An arginine on a surface loop is the landmark of this site on the isochorismatase-like domain-containing protein. Beside it runs a hydrophobic strand, which an 88-residue minibinder pairs with edge to edge. All structures and binding effects described here come from computation, and none has been measured.

Target sequence: MRQILLVVDVQGCFSPPPWLIEGINALSTRMPCAALIELHDESQTPFSSQLGWCPPRTDRCLVNAKQIFIKHGYAPSPAALDYLKQSQADRILVCGIQTDTCVLAAGFALFDAGLHPTLITDLTVGSSLDRSGELGIKLWKHHFGRTIHSRDVLAELI

Starting binder: MKEIEFEVKKEYAEKVLKIIKELFKIGEKLAKKDGNLYVTFQEYIDDNKPVYLLYFEYKKDGIKIELLIFMEIKKNGDAEVVIEFDIN

A model of the two together, with the target as the first chain:
């Protein structure tokens, strides 16, 4: 089975907990991995005019990934989606921040692209609505049906 | 935090990138000697534009110093450079 890890927004401004970074790096060093980071560009996605808040213009990725794509809104960039489509992966494993926001948006984009998005339920952090991520996991299961635990991913790599 | 932003004409963009990469090499050598210093160099893809990030972090005695140099290559070959400096 061919699979790629997609890491959503594990970057400085979102203050990811160390366990998330460590858990993701345990996978990203052993399988193909792409990361997304969100940087502000008001002309692409007008966060400021719509929410009165925006992410920073600059930030750094906090995980090891072969490819790192910038996005300016909730969903993965067109370049990231093209990369994942061209990989011919049987599924895309998704992790990161935030389970009910950018992670969920990635799920919809990947589903629409036919990439079989699968959430790693223990490698995600939710928004202020539910930091545990359970809200986002419930939504993910409802829409895409595919979840996995990181220990099962590791077991498959042996 | 202080931020400096400037543009680099395409004729000089490669030389500025080379300087950033040499700063990374210097940072790596210093970090081997001083465990309080951390440095990374990353390349990002913004659509079809490469973006480069050099990051320094120095932590000692409860103080954290961060220096970030961010360089985006525009479609016309010019570059935009943002330098951020922060002490906490």
């Amino acid at each position: 089975m061919r699979q790629i890890l997609l890491v959503v927004d594990v970057q400085g401004c979102f203050s990811p907990p160390p366990w998330l970074i460590e858990g993701i790096n345990a996978l990203s060093t052993r399988m193909p991995c792409a990361a997304l980071i969100e940087l502000h560009d008001e002309s692409q996605t007008p966060f400021s005019s719509q929410l009165g808040w925006c992410p920073p213009r600059t930030d750094r990725c906090l995980v090891n990934a072969k490819q790192i794509f910038i996005k300016h809104g909730y969903a993965p960039s067109p370049a990231a989606l093209d990369y994942l489509k061209q990989s011919q992966a049987d599924r895309i494993l998704v992790c990161g921040i935030q389970t009910d926001t950018c992670v969920l948006a990635a799920g919809f984009a990947l589903f629409d692209a036919g990439l079989h998005p699968t959430l790693i339920t223990d490698l995600t952090v939710g928004s202020s609505l539910d930091r545990s991520g359970e809200l986002g996991i419930k939504l993910w299961k409802h829409h895409f049906g595919r979840t996995i635990h990181s220990r099962d991913v590791l077991a498959e790599l042996i | 935090m202080k931020e400096i932003e400037f543009e680099v004409k395409k004729e000089y963009a490669e030389k500025v990138l080379k300087i950033i990469k040499e700063l990374f090499k210097i940072g790596e050598k210093l970090a081997k000697k001083d465990g309080n210093l951390y440095v990374t160099f990353q390349e990002y893809i913004d659509d079809n534009k490469p973006v480069y990030l050099l990051y320094f972090e120095y932590k000692k005695d409860g103080i954290k110093i961060e220096l970030l140099i961010f360089m985006e290559i525009k479609k016309n070959g010019d570059a935009e450079v943002v330098i951020e400096f922060d002490i906490n």

On the binder's second strand, Ile45 makes backbone hydrogen bonds with target Ile68 and Ile70, flanked by binder Tyr44 and Asp46. Binder Leu53 and Tyr55 rest against the landmark, target Arg60, while strands four and five cover target Thr58. Each step modifies the current lead, initially this starting binder.

Step 1 puts arginine in place of Ile45, histidine in place of Asp46 and isoleucine in place of Asp47, and is predicted to weaken binding. The strand pairing and the hydrogen bond to target His72 survive, and Arg45 adds a bond to target Gln67. Only a glancing contact with target Ala79 disappears, so the contacts don't explain the decline.

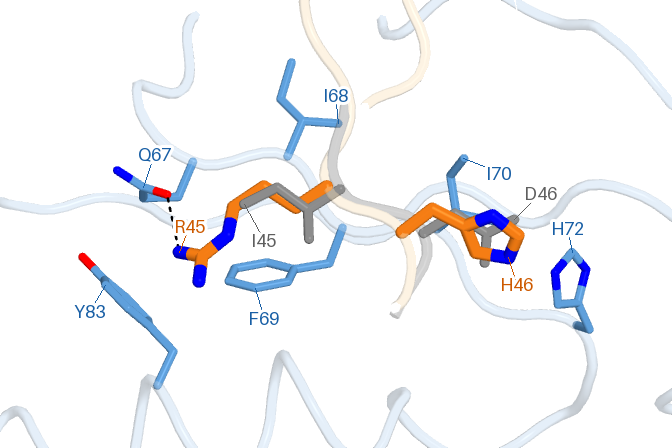
Arginine and histidine in place of Ile45 and Asp46 near target Gln67 to Ile70 and His72, with old side chains gray, new ones orange and target residues blue. Dashes in these pictures mark polar contacts in a single prediction; the discussion ignores those that don't recur across predictions.

Step 2 tries phenylalanine in place of Asp46 and glutamine in place of Tyr55. Predicted binding weakens sharply, and the binder cannot be placed reliably. Phenylalanine cannot reproduce the aspartate's hydrogen bond to target His72, and glutamine has no ring to lay against target Arg60, so either could be responsible.

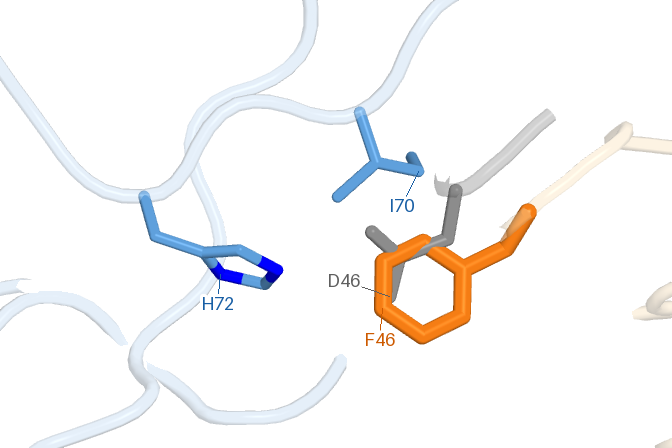
Phenylalanine in place of Asp46, with target Ile70 and His72.

With lysine in place of Glu5, arginine in place of Tyr44 and threonine in place of Phe70, step 3 is predicted to weaken binding greatly. The salt bridge to target Arg57 goes, as does packing against target Ile37 and Leu39. Binder Leu53 and Val82 also disengage, although binder Glu57 finds target Arg60. Adding positive charge near arginines while removing hydrophobic surface is a plausible cause.

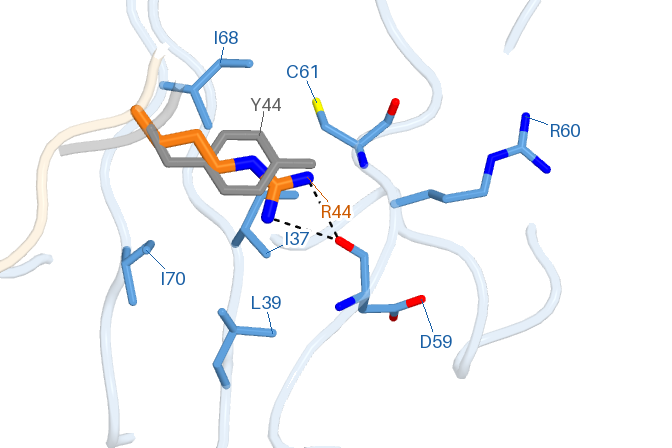
Arginine in place of Tyr44, among target Ile37, Asp59, Arg60, Ile68 and Ile70.

Step 4, threonine in place of Glu5 and alanine in place of Asp47, leaves predicted binding about the same. Thr5, on the first strand, hydrogen-bonds to target Arg57, perhaps compensating for the salt bridge. The binder loop's faint touch on target Ala79 looks dispensable. Neither change is kept.

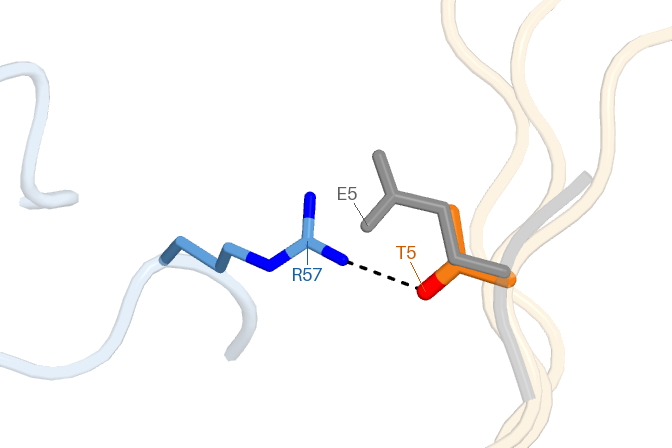
Threonine in place of Glu5, beside target Arg57.

Step 5 combines tryptophan in place of both Gln42 and Phe70 with glutamine in place of Ile45, and binding is predicted to be much weaker. No dependable model of the complex emerges. Gln42 had bonded to the backbone of target Cys61, and Phe70 had lain against target Leu39 and Thr58; the larger rings may not fit there.

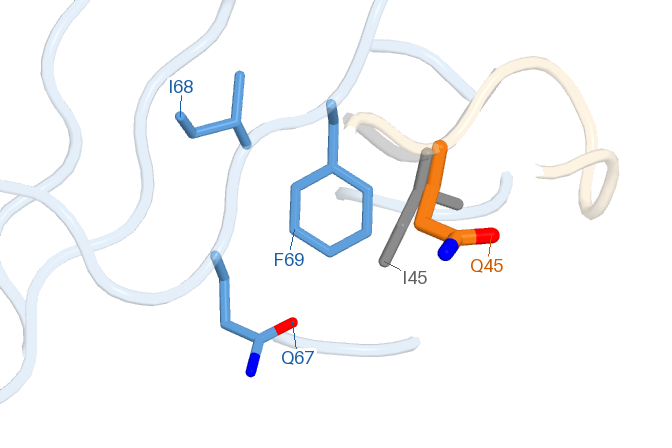
Glutamine in place of Ile45, with target Gln67, Ile68 and Phe69.

In step 6, glutamine in place of Ile45 comes with tyrosine in place of Glu80, and predicted binding holds level. Gln45 keeps the strand pairing and the contact with target Phe69, while Tyr80 newly reaches target Arg57. Backbone bonds need no particular side chain, which may explain the tolerance and casts suspicion on the tryptophans of step 5. The current lead stays.

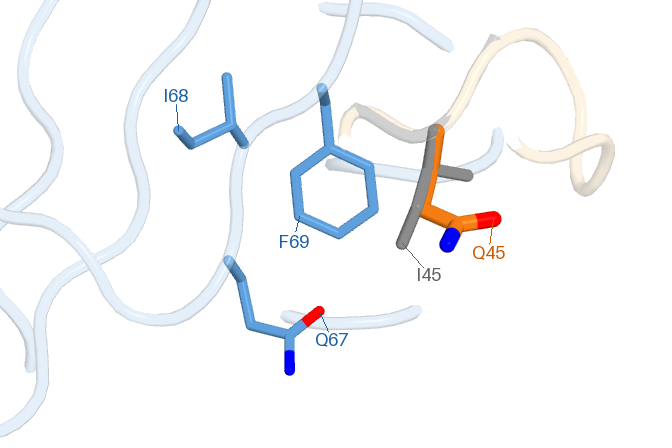
Glutamine in place of Ile45, alongside the target strand from Gln67 to Phe69.

Step 7 uses tryptophan in place of Gln42 and isoleucine in place of Tyr55, a pair predicted to weaken binding severely. The binder's position becomes too uncertain to read new contacts. The original residues held the target loop at Cys61 and Arg60 respectively, and disturbing either hold could matter.

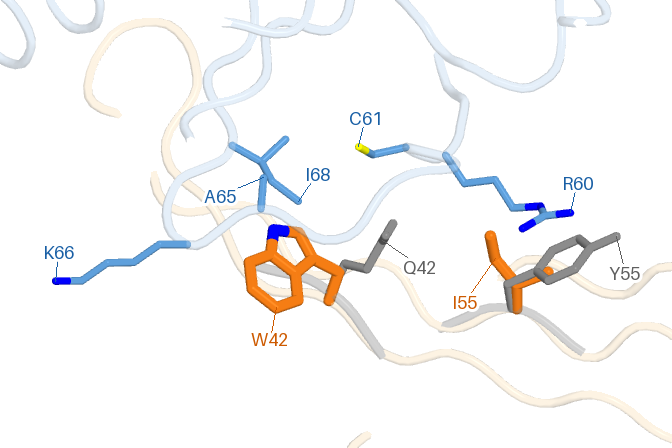
Tryptophan and isoleucine in place of Gln42 and Tyr55, overlaid on the earlier pose near target Arg60, Cys61 and Ile68.

Isoleucine in place of both Val82 and Glu84, in step 8, makes no real difference to predicted binding and is not retained. On the fifth strand, Ile82 meets target Thr58 as valine did, while Ile84 gives up the hydrogen bond and only grazes it. That bond appears inessential.

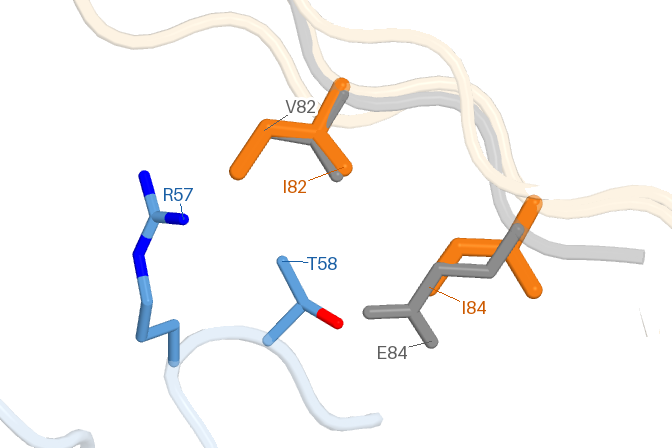
Isoleucines in place of Val82 and Glu84, by target Arg57 and Thr58.

Step 9 has asparagine in place of Phe70 and glutamine in place of Glu80, and is predicted to weaken binding. Binder position 80 has no lasting contact before or after. Asn70 still meets target Thr58 but loses target Leu39, suggesting that a short polar side chain serves this hydrophobic spot poorly.

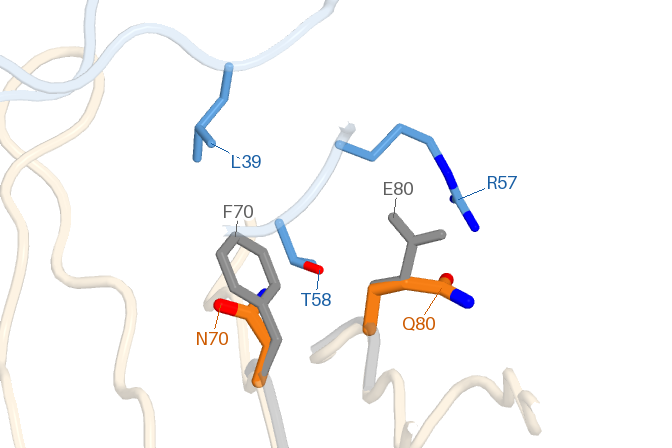
Asparagine and glutamine in place of Phe70 and Glu80, with target Leu39, Arg57 and Thr58.

Step 10 puts methionine in place of both Tyr44 and Phe70, which is predicted to strengthen binding. Met44 stays against target Ile68 and Ile70, though it gives up target Ile37 and the tyrosine's bonds to the loop backbone. Met70 retains target Leu39 and Thr58. Meanwhile binder Gln42 settles against target Cys61 and Ile68, and binder Leu68 against target Thr58. Flexible hydrophobic chains may let the sheet seat more closely, though neither methionine can be credited alone. This becomes the current lead.

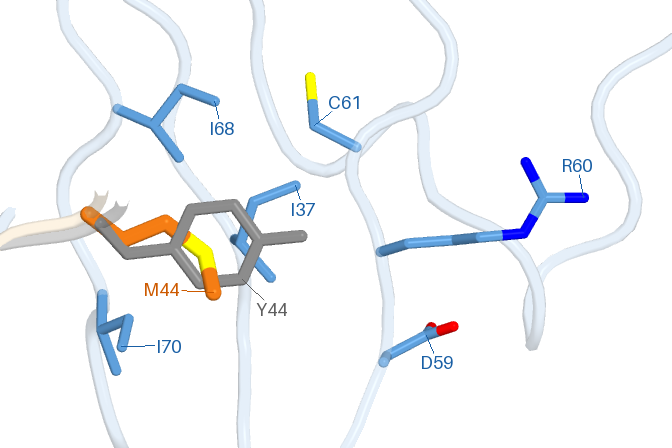
Methionine in place of Tyr44, with target Ile37, Ile68, Ile70 and the loop from Asp59 to Cys61.

Step 11 brings aspartate in place of Met44, histidine in place of Asp46 and tryptophan in place of Tyr55. Binding is predicted to weaken greatly, with no trustworthy bound arrangement. Burying a charge against target Ile68 and Ile70 would be costly, but the changes facing target His72 and Arg60 may contribute too.

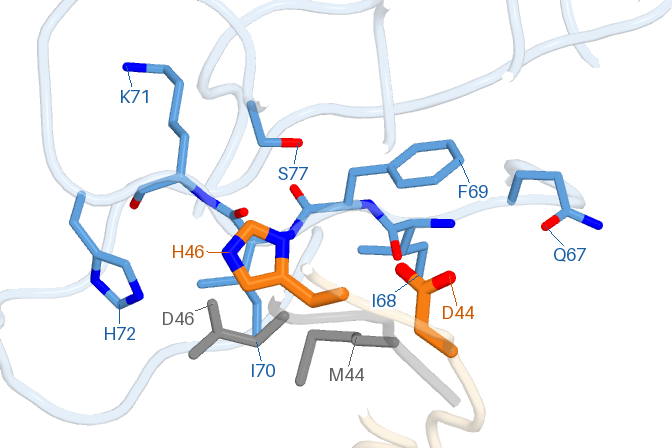
Aspartate and histidine in place of Met44 and Asp46, overlaid on the earlier pose along target Gln67 to His72.

For step 12, tyrosine in place of Glu5 and histidine in place of Leu68, predicted binding is essentially unchanged. Tyr5 merely brushes target Arg57 where glutamate formed a salt bridge, and His68 touches target Asp59 as well as Thr58. The effects may cancel, or both may be small. The current lead stands.

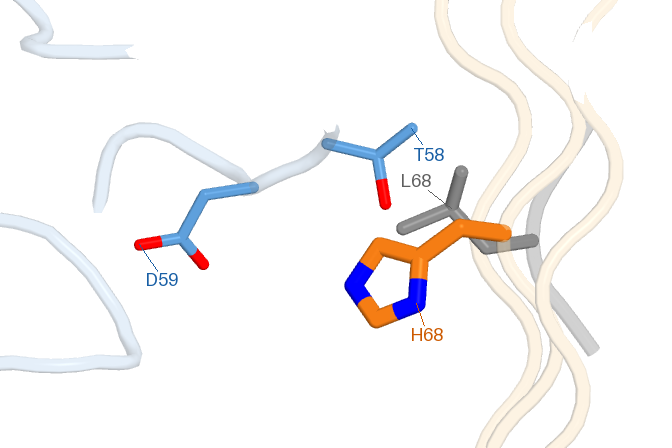
Histidine in place of binder Leu68, next to target Thr58 and Asp59.

Step 13 sets tryptophan in place of Tyr38, arginine in place of Leu53 and leucine in place of Tyr55, and predicted binding weakens steeply. Arg53 hydrogen-bonds to target Thr58 and the Asp59 backbone, but Trp38 and Leu55 both lose touch with target Arg60. Binder Met70 leaves target Leu39, and binder Val82 and Glu84 lose their holds on target Thr58. A like charge beside Arg60, the missing tyrosine ring, or both may shift the sheet.

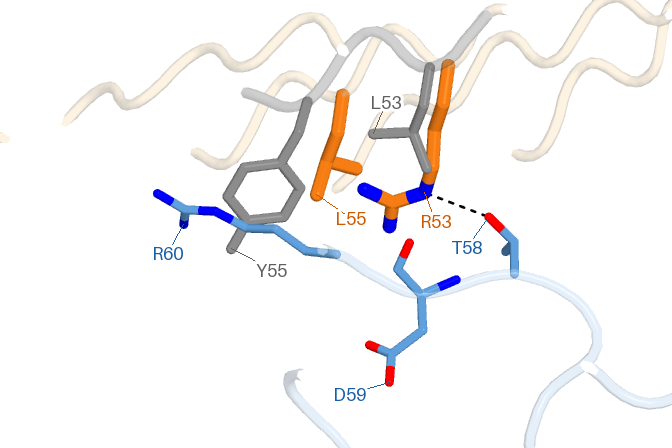
Arginine and leucine in place of Leu53 and Tyr55, with target Thr58, Asp59 and Arg60.

Aspartate in place of Glu3 and glutamine in place of Glu5 make up step 14, which is predicted to leave binding much as it was. Asp3 preserves a salt bridge to target Arg57, while Gln5 swaps its own for a hydrogen bond, so the arginine seems adequately partnered either way. These changes are dropped.

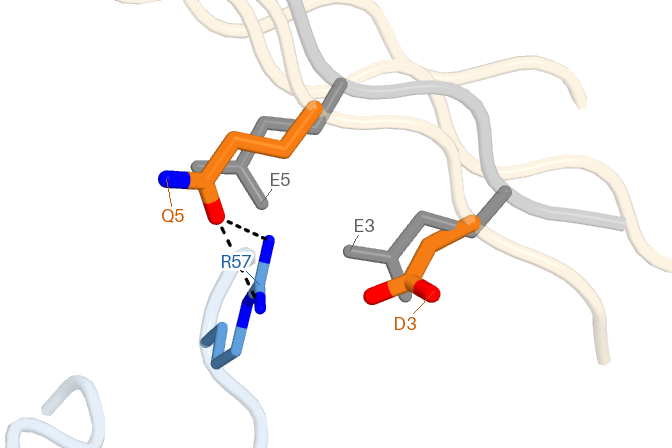
Aspartate and glutamine in place of Glu3 and Glu5, around target Arg57.

Step 15 introduces aspartate in place of Thr40, threonine in place of Leu68 and isoleucine in place of Val82, and is predicted to strengthen binding. Where Thr40 made no stable contact, Asp40 forms a salt bridge with target Arg60, which binder Gln42 now leans on too. Ile82 spans target Arg57 and Thr58, while Thr68 largely withdraws from the latter. The new charge pair is an appealing explanation, especially as Ile82 brought no evident gain in step 8, but it is never tested alone. All three changes are kept.

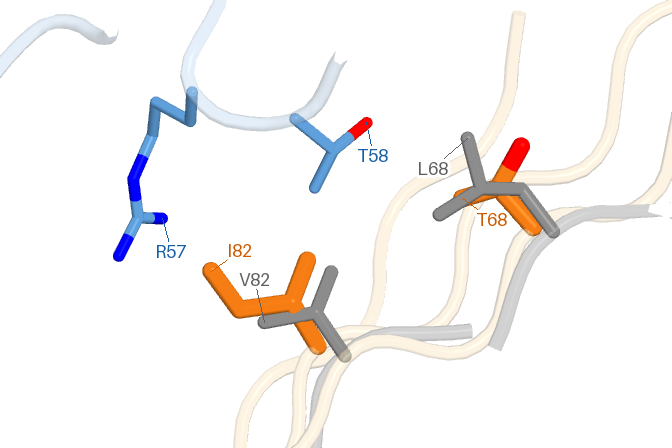
Isoleucine and threonine in place of binder Val82 and Leu68, with target Arg57 and Thr58.

The best design overall carries the changes from steps 10 and 15, and its interface is modelled with confidence: MKEIEFEVKKEYAEKVLKIIKELFKIGEKLAKKDGNLYVDFQEMIDDNKPVYLLYFEYKKDGIKIELTIMMEIKKNGDAEVIIEFDIN

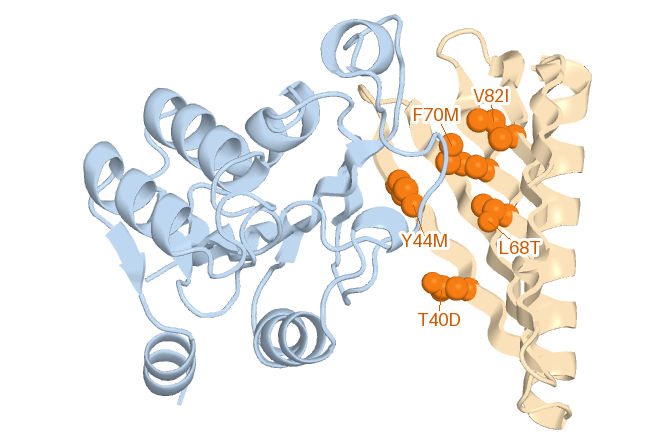
The final complex, with the target pale blue, the binder pale orange and side chains that differ from the start as orange spheres.

For this target, the predictions favor a binder strand that pairs through position 45 with target Ile68 and Ile70, supported by hydrophobic side chains at binder positions 44 and 70. Methionines there together outdo the starting aromatics. Around target Arg60, they favor binder Leu53 and Tyr55 for packing, Asp40 as a countercharge and Gln42 bonding to the neighboring backbone. Binder Asp46 is worth keeping opposite target His72, though, like Tyr55, it is only ever changed alongside other residues. Target Thr58 suits valine or isoleucine at binder position 82, while target Arg57 accepts varied acidic or polar partners from the first strand.

The predictions disfavor combinations that put charge at binder position 44, short polar residues at 70, tryptophan at 42 or arginine at 53, and every tested combination that replaces Asp46 or Tyr55.